The target was a Roadblock/LAMTOR2 domain-containing protein from unclassified Candidatus Bathyarchaeota.

Target sequence: MSISEQIADKLRALEARIPDVEAGLVVTPEGLTIASALPPDADEERIAAMCAAAHSTAERICRELGKGEAQMSLVRGEGGYILVTSAGPSAILMIMTRPEAKLGLLFLEMRRLAKEIEELVGRF

Starting binder sequence: MKYKILSEEEKNKVVKIFKDDENEDFKELFEDYEVVEVALFDPEDVEDPEDAFEYFEDKIAKDEFDDNSLIFVHEVEDGFIVIVAKKKQ

The predicted pose of the binder on its target:
């Protein structure tokens, strides 16, 4: 099983374990998809580019304000949350959730998953 | 609970970053929004990013908030950066 398939399985497992998680994506800092668990209609390439841009924007803000590296970033909108975090130097993890999602649980699960992804990607 | 609201000059640095984003869809999002507040939270006063988010909603920005507002929370080692953007009327 490829690294991409293993990561996609982890994304799907998270979605099954936490029903409020509706989508997941792992991309390179350049915006290329490594793995995804998105709805069938989703424009994966566009979402991947937006994920990388959102992470880059978070890092620029943190640097501009003298706060070092961005860790977890969250956007709350009417339709729910988007959470983005680094999964090592070569990967970015994003999930999308319903508004009812429990943020404390999401932060814990995101940190755990990001570490697992970093370990998988860093084997090479 | 202690936090620091950033000066207009500091807020404008953040606004400039949002407007200069290379991704067209991300940049288009902020054409309809105005950043109204940028605040820094100390982790000694706020242990969990969710608490900072809820605190900000309830205490700092709710006079002008509605369901169309966006709230960004960026966790850093020394706390949280919270950015509130209100949809333009």
């Amino acid at each position: 099983m490829s690294i991409s398939e293993q990561i996609a399985d982890k994304l799907r497992a998270l979605e099954a374990r936490i029903p409020d998680v509706e989508a997941g994506l792992v991309v390179t800092p350049e915006g290329l998809t490594i793995a995804s668990a998105l709805p069938p209609d989703a424009d994966e390439e566009r979402i991947a580019a937006m994920c990388a841009a959102a992470h880059s924007t978070a890092e620029r803000i943190c640097r501009e304000l003298g706060k070092g590296e961005a860790q977890m970033s969250l956007v709350r909108g009417e339709g729910g949350y988007i959470l983005v975090t680094s999964a090592g130097p070569s990967a970015i993890l994003m999930i999308m959730t319903r508004p009812e999602a429990k943020l404390g649980l999401l932060f814990l699960e995101m940190r755990r998953l990001a570490k697992e992804i970093e370990e998988l990607v860093g084997r090479f | 609970m202690k936090y620091k609201i950033l000066s207009e000059e500091e807020k404008n640095k953040v606004v400039k970053i949002f407007k200069d984003d290379e991704n067209e869809d991300f940049k288009e999002l902020f054409e309809d929004y105005e950043v109204v507040e940028v605040a820094l939270f100390d982790p000694e006063d706020v242990e969990d990013p969710e608490d900072a988010f809820e605190y900000f909603e309830d205490k700092i920005a709710k006079d002008e908030f509605d369901d169309n507002s966006l709230i960004f929370v960026h966790e850093v080692e020394d706390g949280f950066i919270v950015i509130v953007a209100k949809k333009k009327q």

Nothing was measured in the laboratory: all structures and effects on binding were computed predictions.

The first candidate carried H74D, in the binder's second strand. My read on it: probably a large loss in affinity. His74 had rested against the target's Ala58 and hydrogen-bonded to its Ser73, whereas the aspartate version could not be placed on the target with confidence. Burying a carboxylate against a largely nonpolar surface was a likely cause, and the starting design remained the running best.

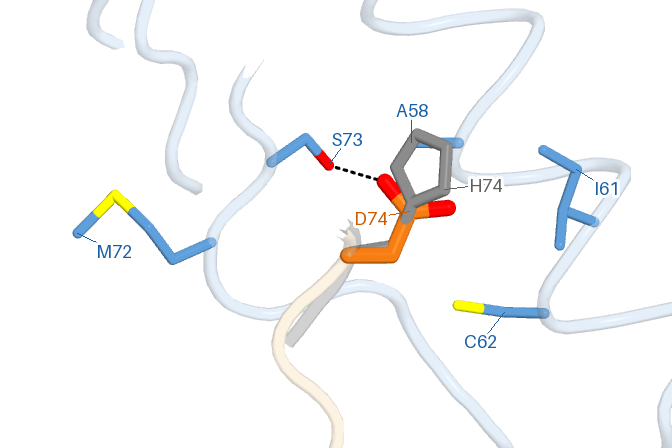
H74D near target Ala58, Ile61 and Ser73, with the old side chain gray, the new one orange and target residues blue. Here and below, any dashes link polar atoms that lie close in one sampled model; a bond that most other predictions lack is treated as absent in the text.

Introducing E54L, H74F and V76G into the binder raised its predicted affinity. Phe74 lay against the target's Ala58 and Ser73 and also reached Ile61, suggesting that a nonpolar ring suited this site. Farther along the strand, Gly76 only grazed the target's Cys62 and Lys67, where valine had packed. Position 54, in the third helix, made no steady contact before or after. Credit could not be divided, and all three substitutions entered the running best.

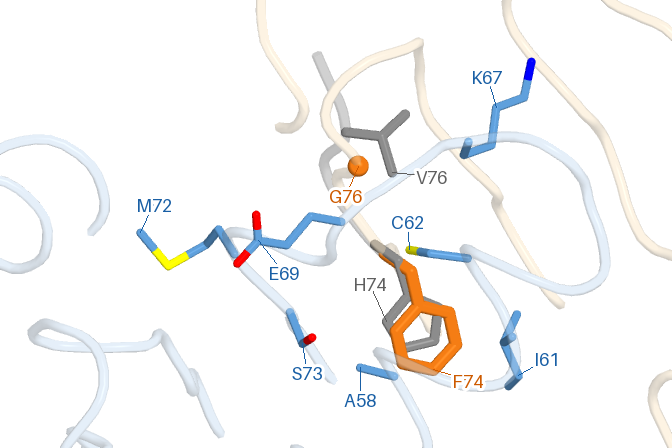
H74F and V76G near target Ala58, Ile61, Cys62, Lys67 and Ser73.

Versus the running best, E77K was predicted to bind equally well. The binder's loop residue Glu77 had sat close to the like charge of target Glu69. Lysine removed that pairing and kept backbone hydrogen bonds to the target's Lys67 and Glu69, so the main chain seemed to matter more than the charge. It was not retained.

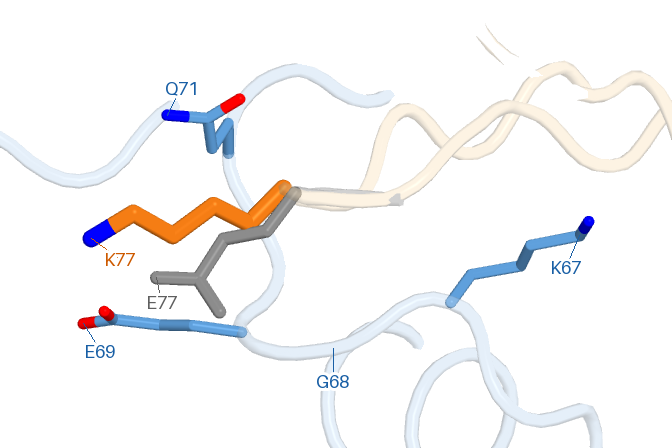
E77K beside target Lys67 and Glu69.

My read on F18Y, D25A and E50K together: probably a loss in affinity. In the binder's first helix, Tyr18 met target Thr57 and Ile61 just as phenylalanine had. In the second, Ala25 gave up a salt bridge to target Arg46. In the third, Lys50 lost a hydrogen bond to the backbone of target Gly104 and set a positive charge beside Leu103 and Phe107. Either charge change could have contributed, and the set was dropped.

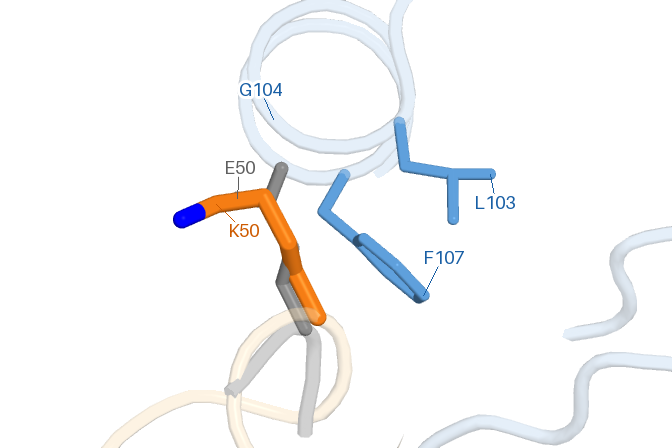
E50K beside target Leu103, Gly104 and Phe107.

Introducing F53K and I81M sharply lowered the predicted affinity. Phe53, in the binder's third helix, had nestled among the target's Leu74, Arg76, Tyr81 and Leu103; lysine touched only Leu103. Met81, in the third strand, preserved isoleucine's contacts with target Ile61, Cys62, Leu65 and Lys67. Losing the ring therefore looked the likelier cause, although it was not tested alone. Both were discarded.

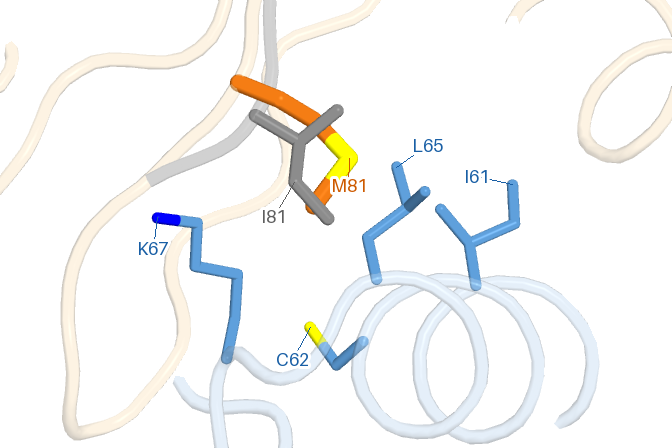
I81M among target Ile61, Cys62, Leu65 and Lys67.

Versus the running best, E50L was predicted to bind better. The binder's Glu50 had touched target Leu103 and Phe107 and hydrogen-bonded to the Gly104 backbone, while leucine held only Leu103. Fewer contacts thus accompanied a gain, plausibly because this greasy patch no longer had to accommodate a charge that preferred water. Leu50 joined the running best.

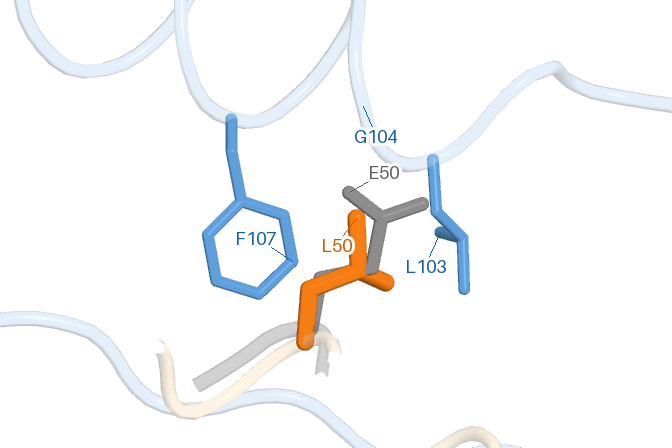
E50L beside target Leu103, Gly104 and Phe107.

My read on G79S, in the binder's third strand: probably a large loss in affinity. Glycine had just brushed target Lys67. Serine pressed against it, and that lysine lost both its hydrogen bond with the backbone of binder Phe41 and its salt bridge with binder Asp42. Even a small side chain apparently crowded the lysine, so glycine stayed.

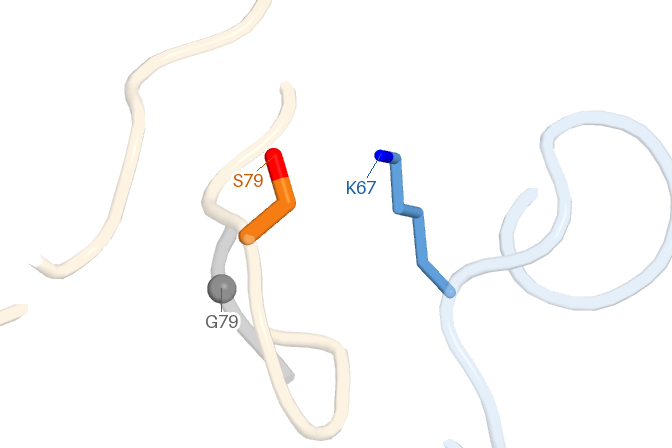
G79S next to target Lys67.

Introducing L40F, D42S and F74L lowered the predicted affinity. In the binder's first strand, Phe40 kept leucine's contact with target Lys67 but lost Leu65. In the adjoining loop, Ser42 gave up the salt bridge to Lys67, and the backbone bond from binder Phe41 disappeared too. Leu74 retained the ring's partners, target Ala58, Ile61 and Ser73. Suspicion fell mainly on the disturbance around Lys67, and none of the three was kept.

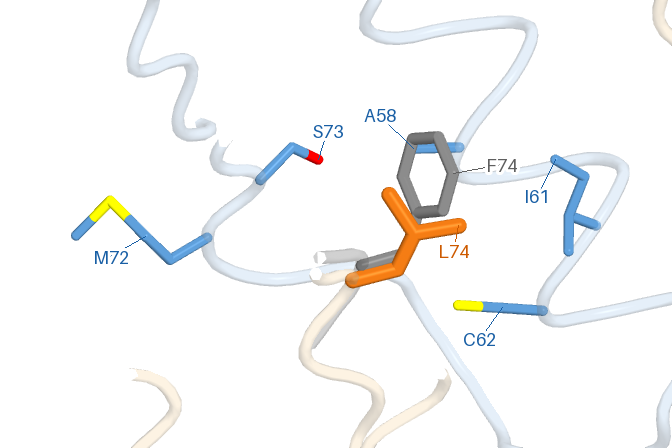
F74L near target Ala58, Ile61 and Ser73.

Versus the running best, F53Y was predicted to bind about equally. Tyrosine occupied the same site among target Leu74, Arg76, Tyr81 and Leu103. It added a hydrogen bond to Tyr81, but binder Glu57 lost its own bond to that residue, so the exchange may have canceled out. Phe53 stayed.

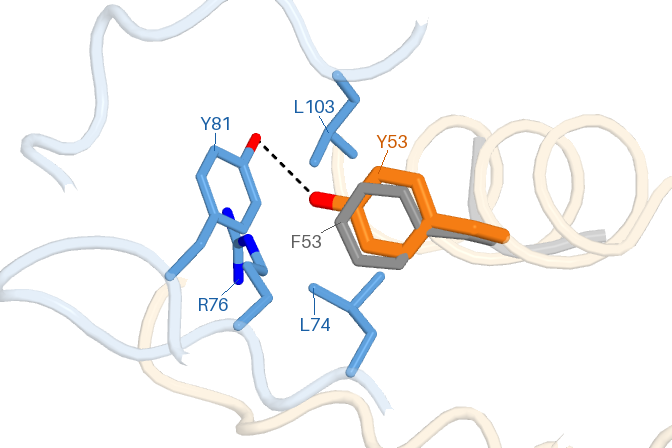
F53Y among target Leu74, Arg76, Tyr81 and Leu103.

My read on L50I, E77K and D78E: probably no real difference in affinity. Binder Ile50 touched target Phe107 as well as Leu103. Lys77 now formed a salt bridge with target Glu69, and its loop neighbor Glu78 kept aspartate's packing and backbone bond with target Lys67. The nonpolar side chain and backbone pairing both survived, perhaps explaining why so little changed. The set was not adopted.

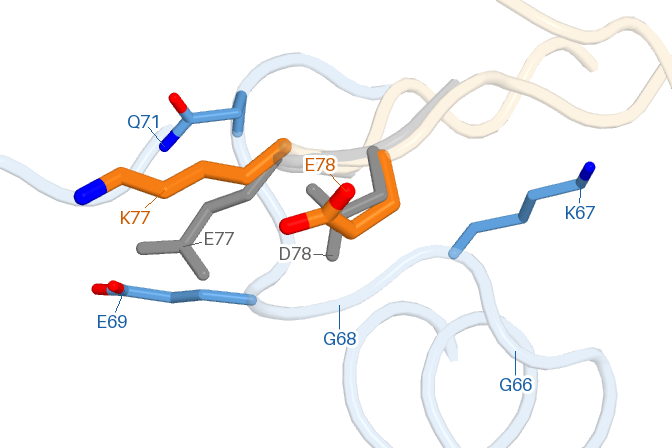
E77K and D78E near target Lys67, Glu69 and Gln71.

Introducing K13R and N68K left the predicted affinity about the same. Arg13, in the binder's first helix, formed a salt bridge with target Glu64, which lysine had hardly reached. Lys68, in a loop, added one to asparagine's existing contact with target Glu78. Salt bridges at an interface's edge compete with water, which may explain the absence of a gain. Neither was retained.

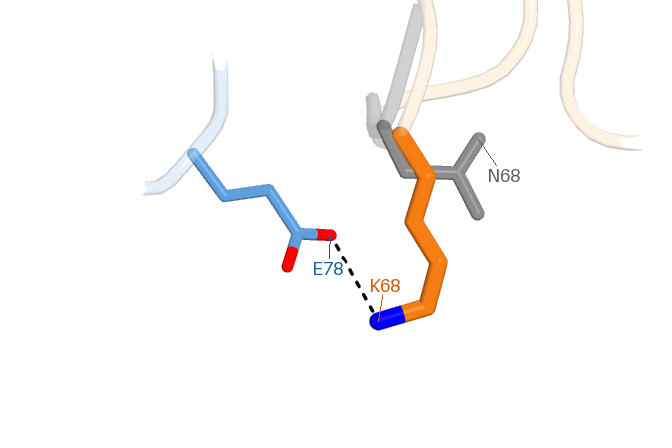
N68K beside target Glu78.

Versus the running best, P49I with L70I was predicted to bind better. Pro49, in the binder's third helix, had only skimmed the target's Phe107 and Arg111. Isoleucine settled against Met72, Ser73 and Phe107, and binder Leu50 also gained contact with Phe107. Position 70, in the second strand, stayed at the margin near target Arg76 and Gly77. Fuller nonpolar packing around position 49 was a plausible explanation, though the substitutions were not separated. Both entered the running best.

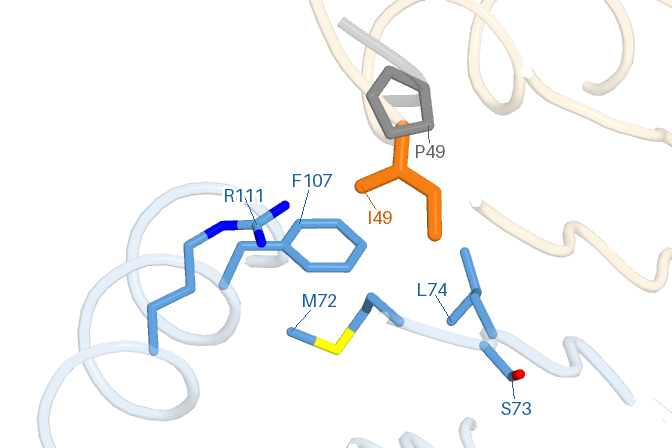
P49I near target Met72, Ser73, Phe107 and Arg111.

My read on F26L, in the binder's second helix: probably no real change in affinity. Phenylalanine had covered the target's Ala53, Ala54 and Thr57, while leucine reached only Ala53. The full ring therefore seemed dispensable, but with no gain from replacing it, Phe26 stayed.

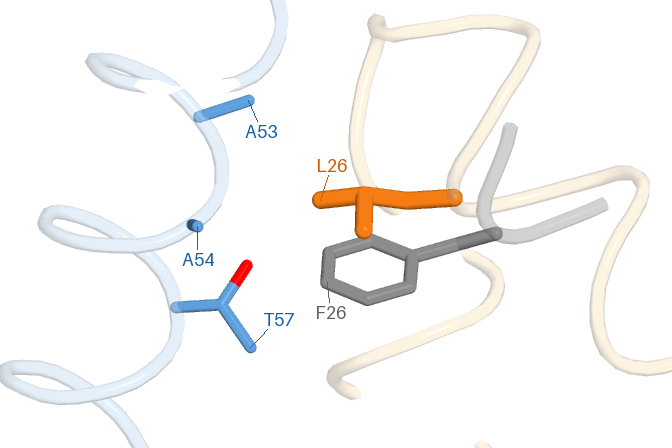
F26L against target Ala53, Ala54 and Thr57.

Introducing I83Y into the binder's third strand greatly lowered its predicted affinity. Isoleucine had made only glancing contact with target Ile61, and tyrosine made no steady contact. Those changes did little to explain so large an effect; the bulky ring may have disturbed the binder's own packing. It was discarded.

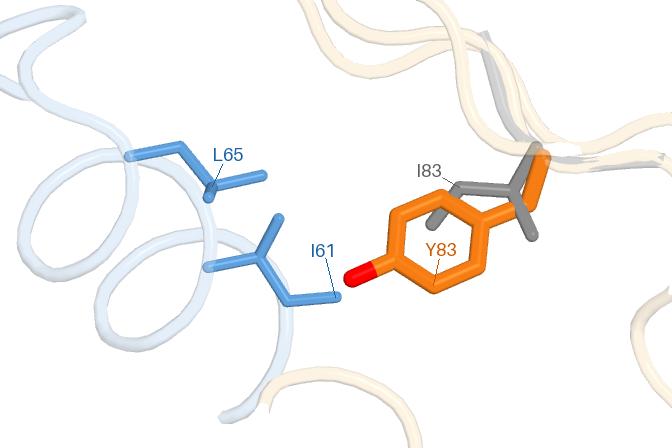
I83Y near target Ile61 and Leu65.

Versus the running best, L6G was predicted to bind equally well. This residue in the binder's opening loop lost its contact with target Leu65, while binder Glu10 picked one up. The leucine's contribution seemed small or replaceable, and the running best was unchanged.

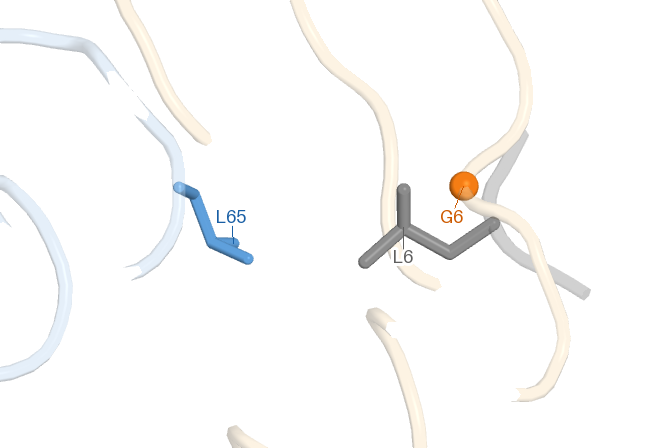
L6G near target Leu65.

My read on N23D with E28M: probably a loss in affinity. The binder's loop residue 23 touched target Ala53 as either asparagine or aspartate, and position 28, in the second helix, had no steady contact in either form. Elsewhere, binder Leu40 slipped off target Lys67. The contacts offered no clear explanation, though a new charge beside alanine might have been costly. Both were dropped.

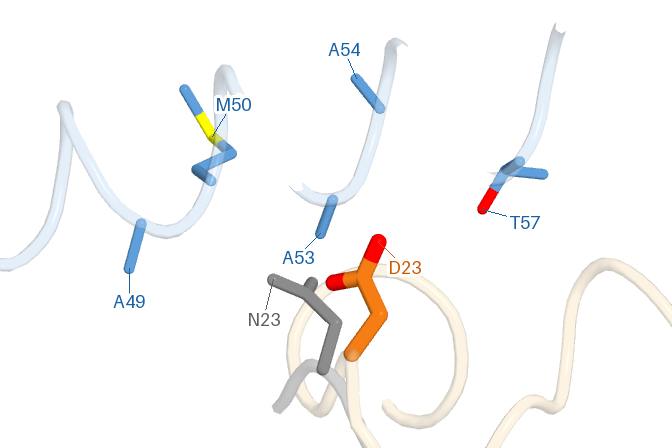
N23D near target Ala49, Ala53 and Thr57.

Introducing D21F, D25I and F74L kept the predicted affinity about level. In a binder loop, Phe21 traded a hydrogen bond to target Thr57 for packing on Ser56 and Thr57. Ile25 lay against target Arg46 and Met50, and binder Glu24 and Glu28 took over aspartate's charge pairing with Arg46. Leu74 held target Ala58 and Ile61 but lost Ser73. Leucine thus appeared tolerable at 74, at least in this company. The set was not adopted.

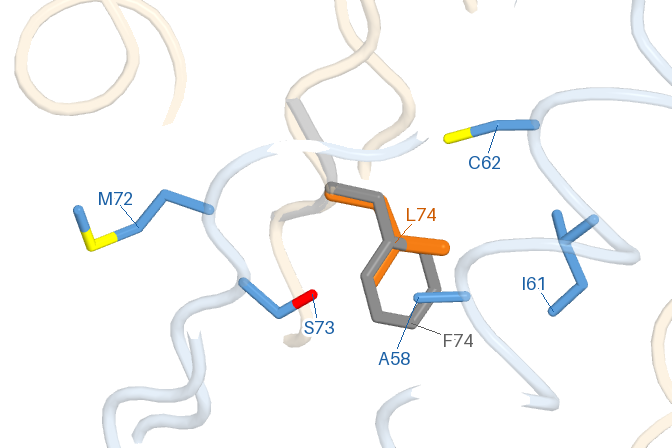
F74L near target Ala58, Ile61 and Ser73.

Versus the running best, D21Q with I81S was predicted to bind worse. Binder Gln21 kept the hydrogen bond to target Thr57 and added one to the Ala53 backbone. Ser81, however, barely reached target Ile61 and Leu65, where isoleucine had packed against them and against Cys62 and Lys67. A small polar residue probably left this hydrophobic site underfilled, although the pair was not separated. Neither was kept.

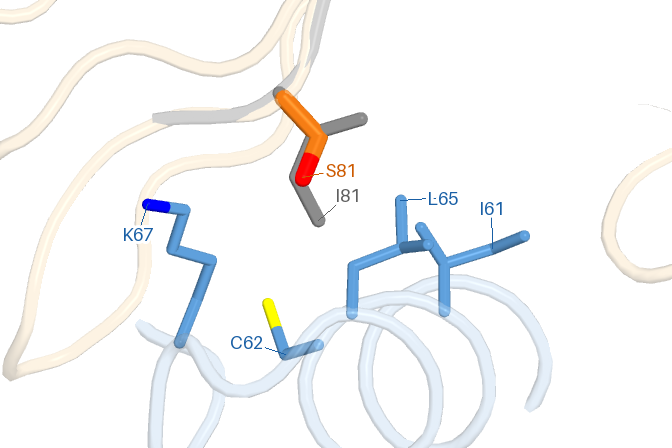
I81S near target Ile61, Cys62, Leu65 and Lys67.

My read on V14G, in the binder's first helix: probably a large loss in affinity. Valine had packed against the target's Ile61 and Leu65, and glycine made no steady contact. Glycine also tends to destabilize helices, so both the interface and the fold may have suffered. Val14 stayed.

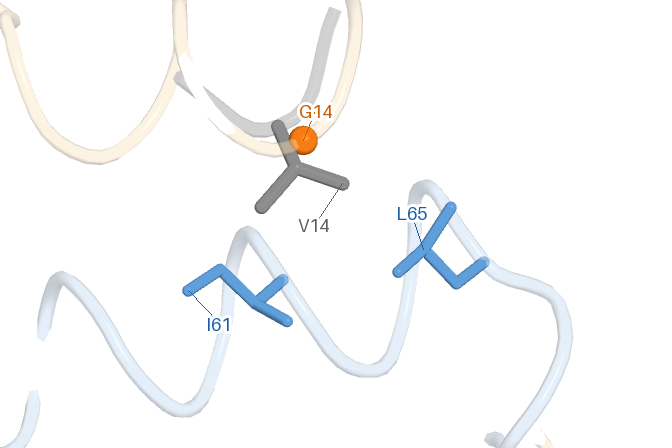
V14G near target Ile61 and Leu65.

The best design overall carried P49I, E50L, E54L, L70I, H74F and V76G. It was predicted to bind far better than the starting design, with a confidently modeled interface.

Final binder sequence: MKYKILSEEEKNKVVKIFKDDENEDFKELFEDYEVVEVALFDPEDVEDILDAFLYFEDKIAKDEFDDNSIIFVFEGEDGFIVIVAKKKQ

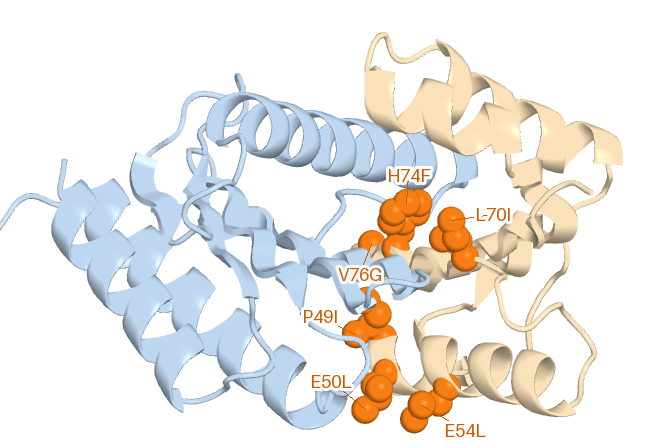
The final complex, with the target pale blue, the binder pale orange and side chains that differ from the start as orange spheres.

For this target, the predictions favored a backbone-paired edge flanked by nonpolar packing. Binder residues 71, 73 and 75 paired with the target strand running from Gln71 to Arg76, and residues 77 and 78 continued the pairing along the target's loop. On one side, the target helix bearing Ala58, Ile61 and Leu65 favored valine at binder position 14, phenylalanine at 74 (with leucine perhaps tolerated) and a sizable hydrophobic residue such as isoleucine at 81. On the other, the surface around target Leu74, Leu103 and Phe107 favored aliphatic side chains at binder positions 49 and 50 and an aromatic ring at 53. Target Lys67 appeared best served by glycine at binder position 79, with Leu40 and Asp42 left in place.

The predictions argued against charge at binder positions 50 and 74, and probably 53. They also disfavored stripping away the side chain at 14, crowding 79, putting tyrosine at 83 and, less certainly, shrinking 81. Extra salt bridges at the rim brought no clear predicted gain.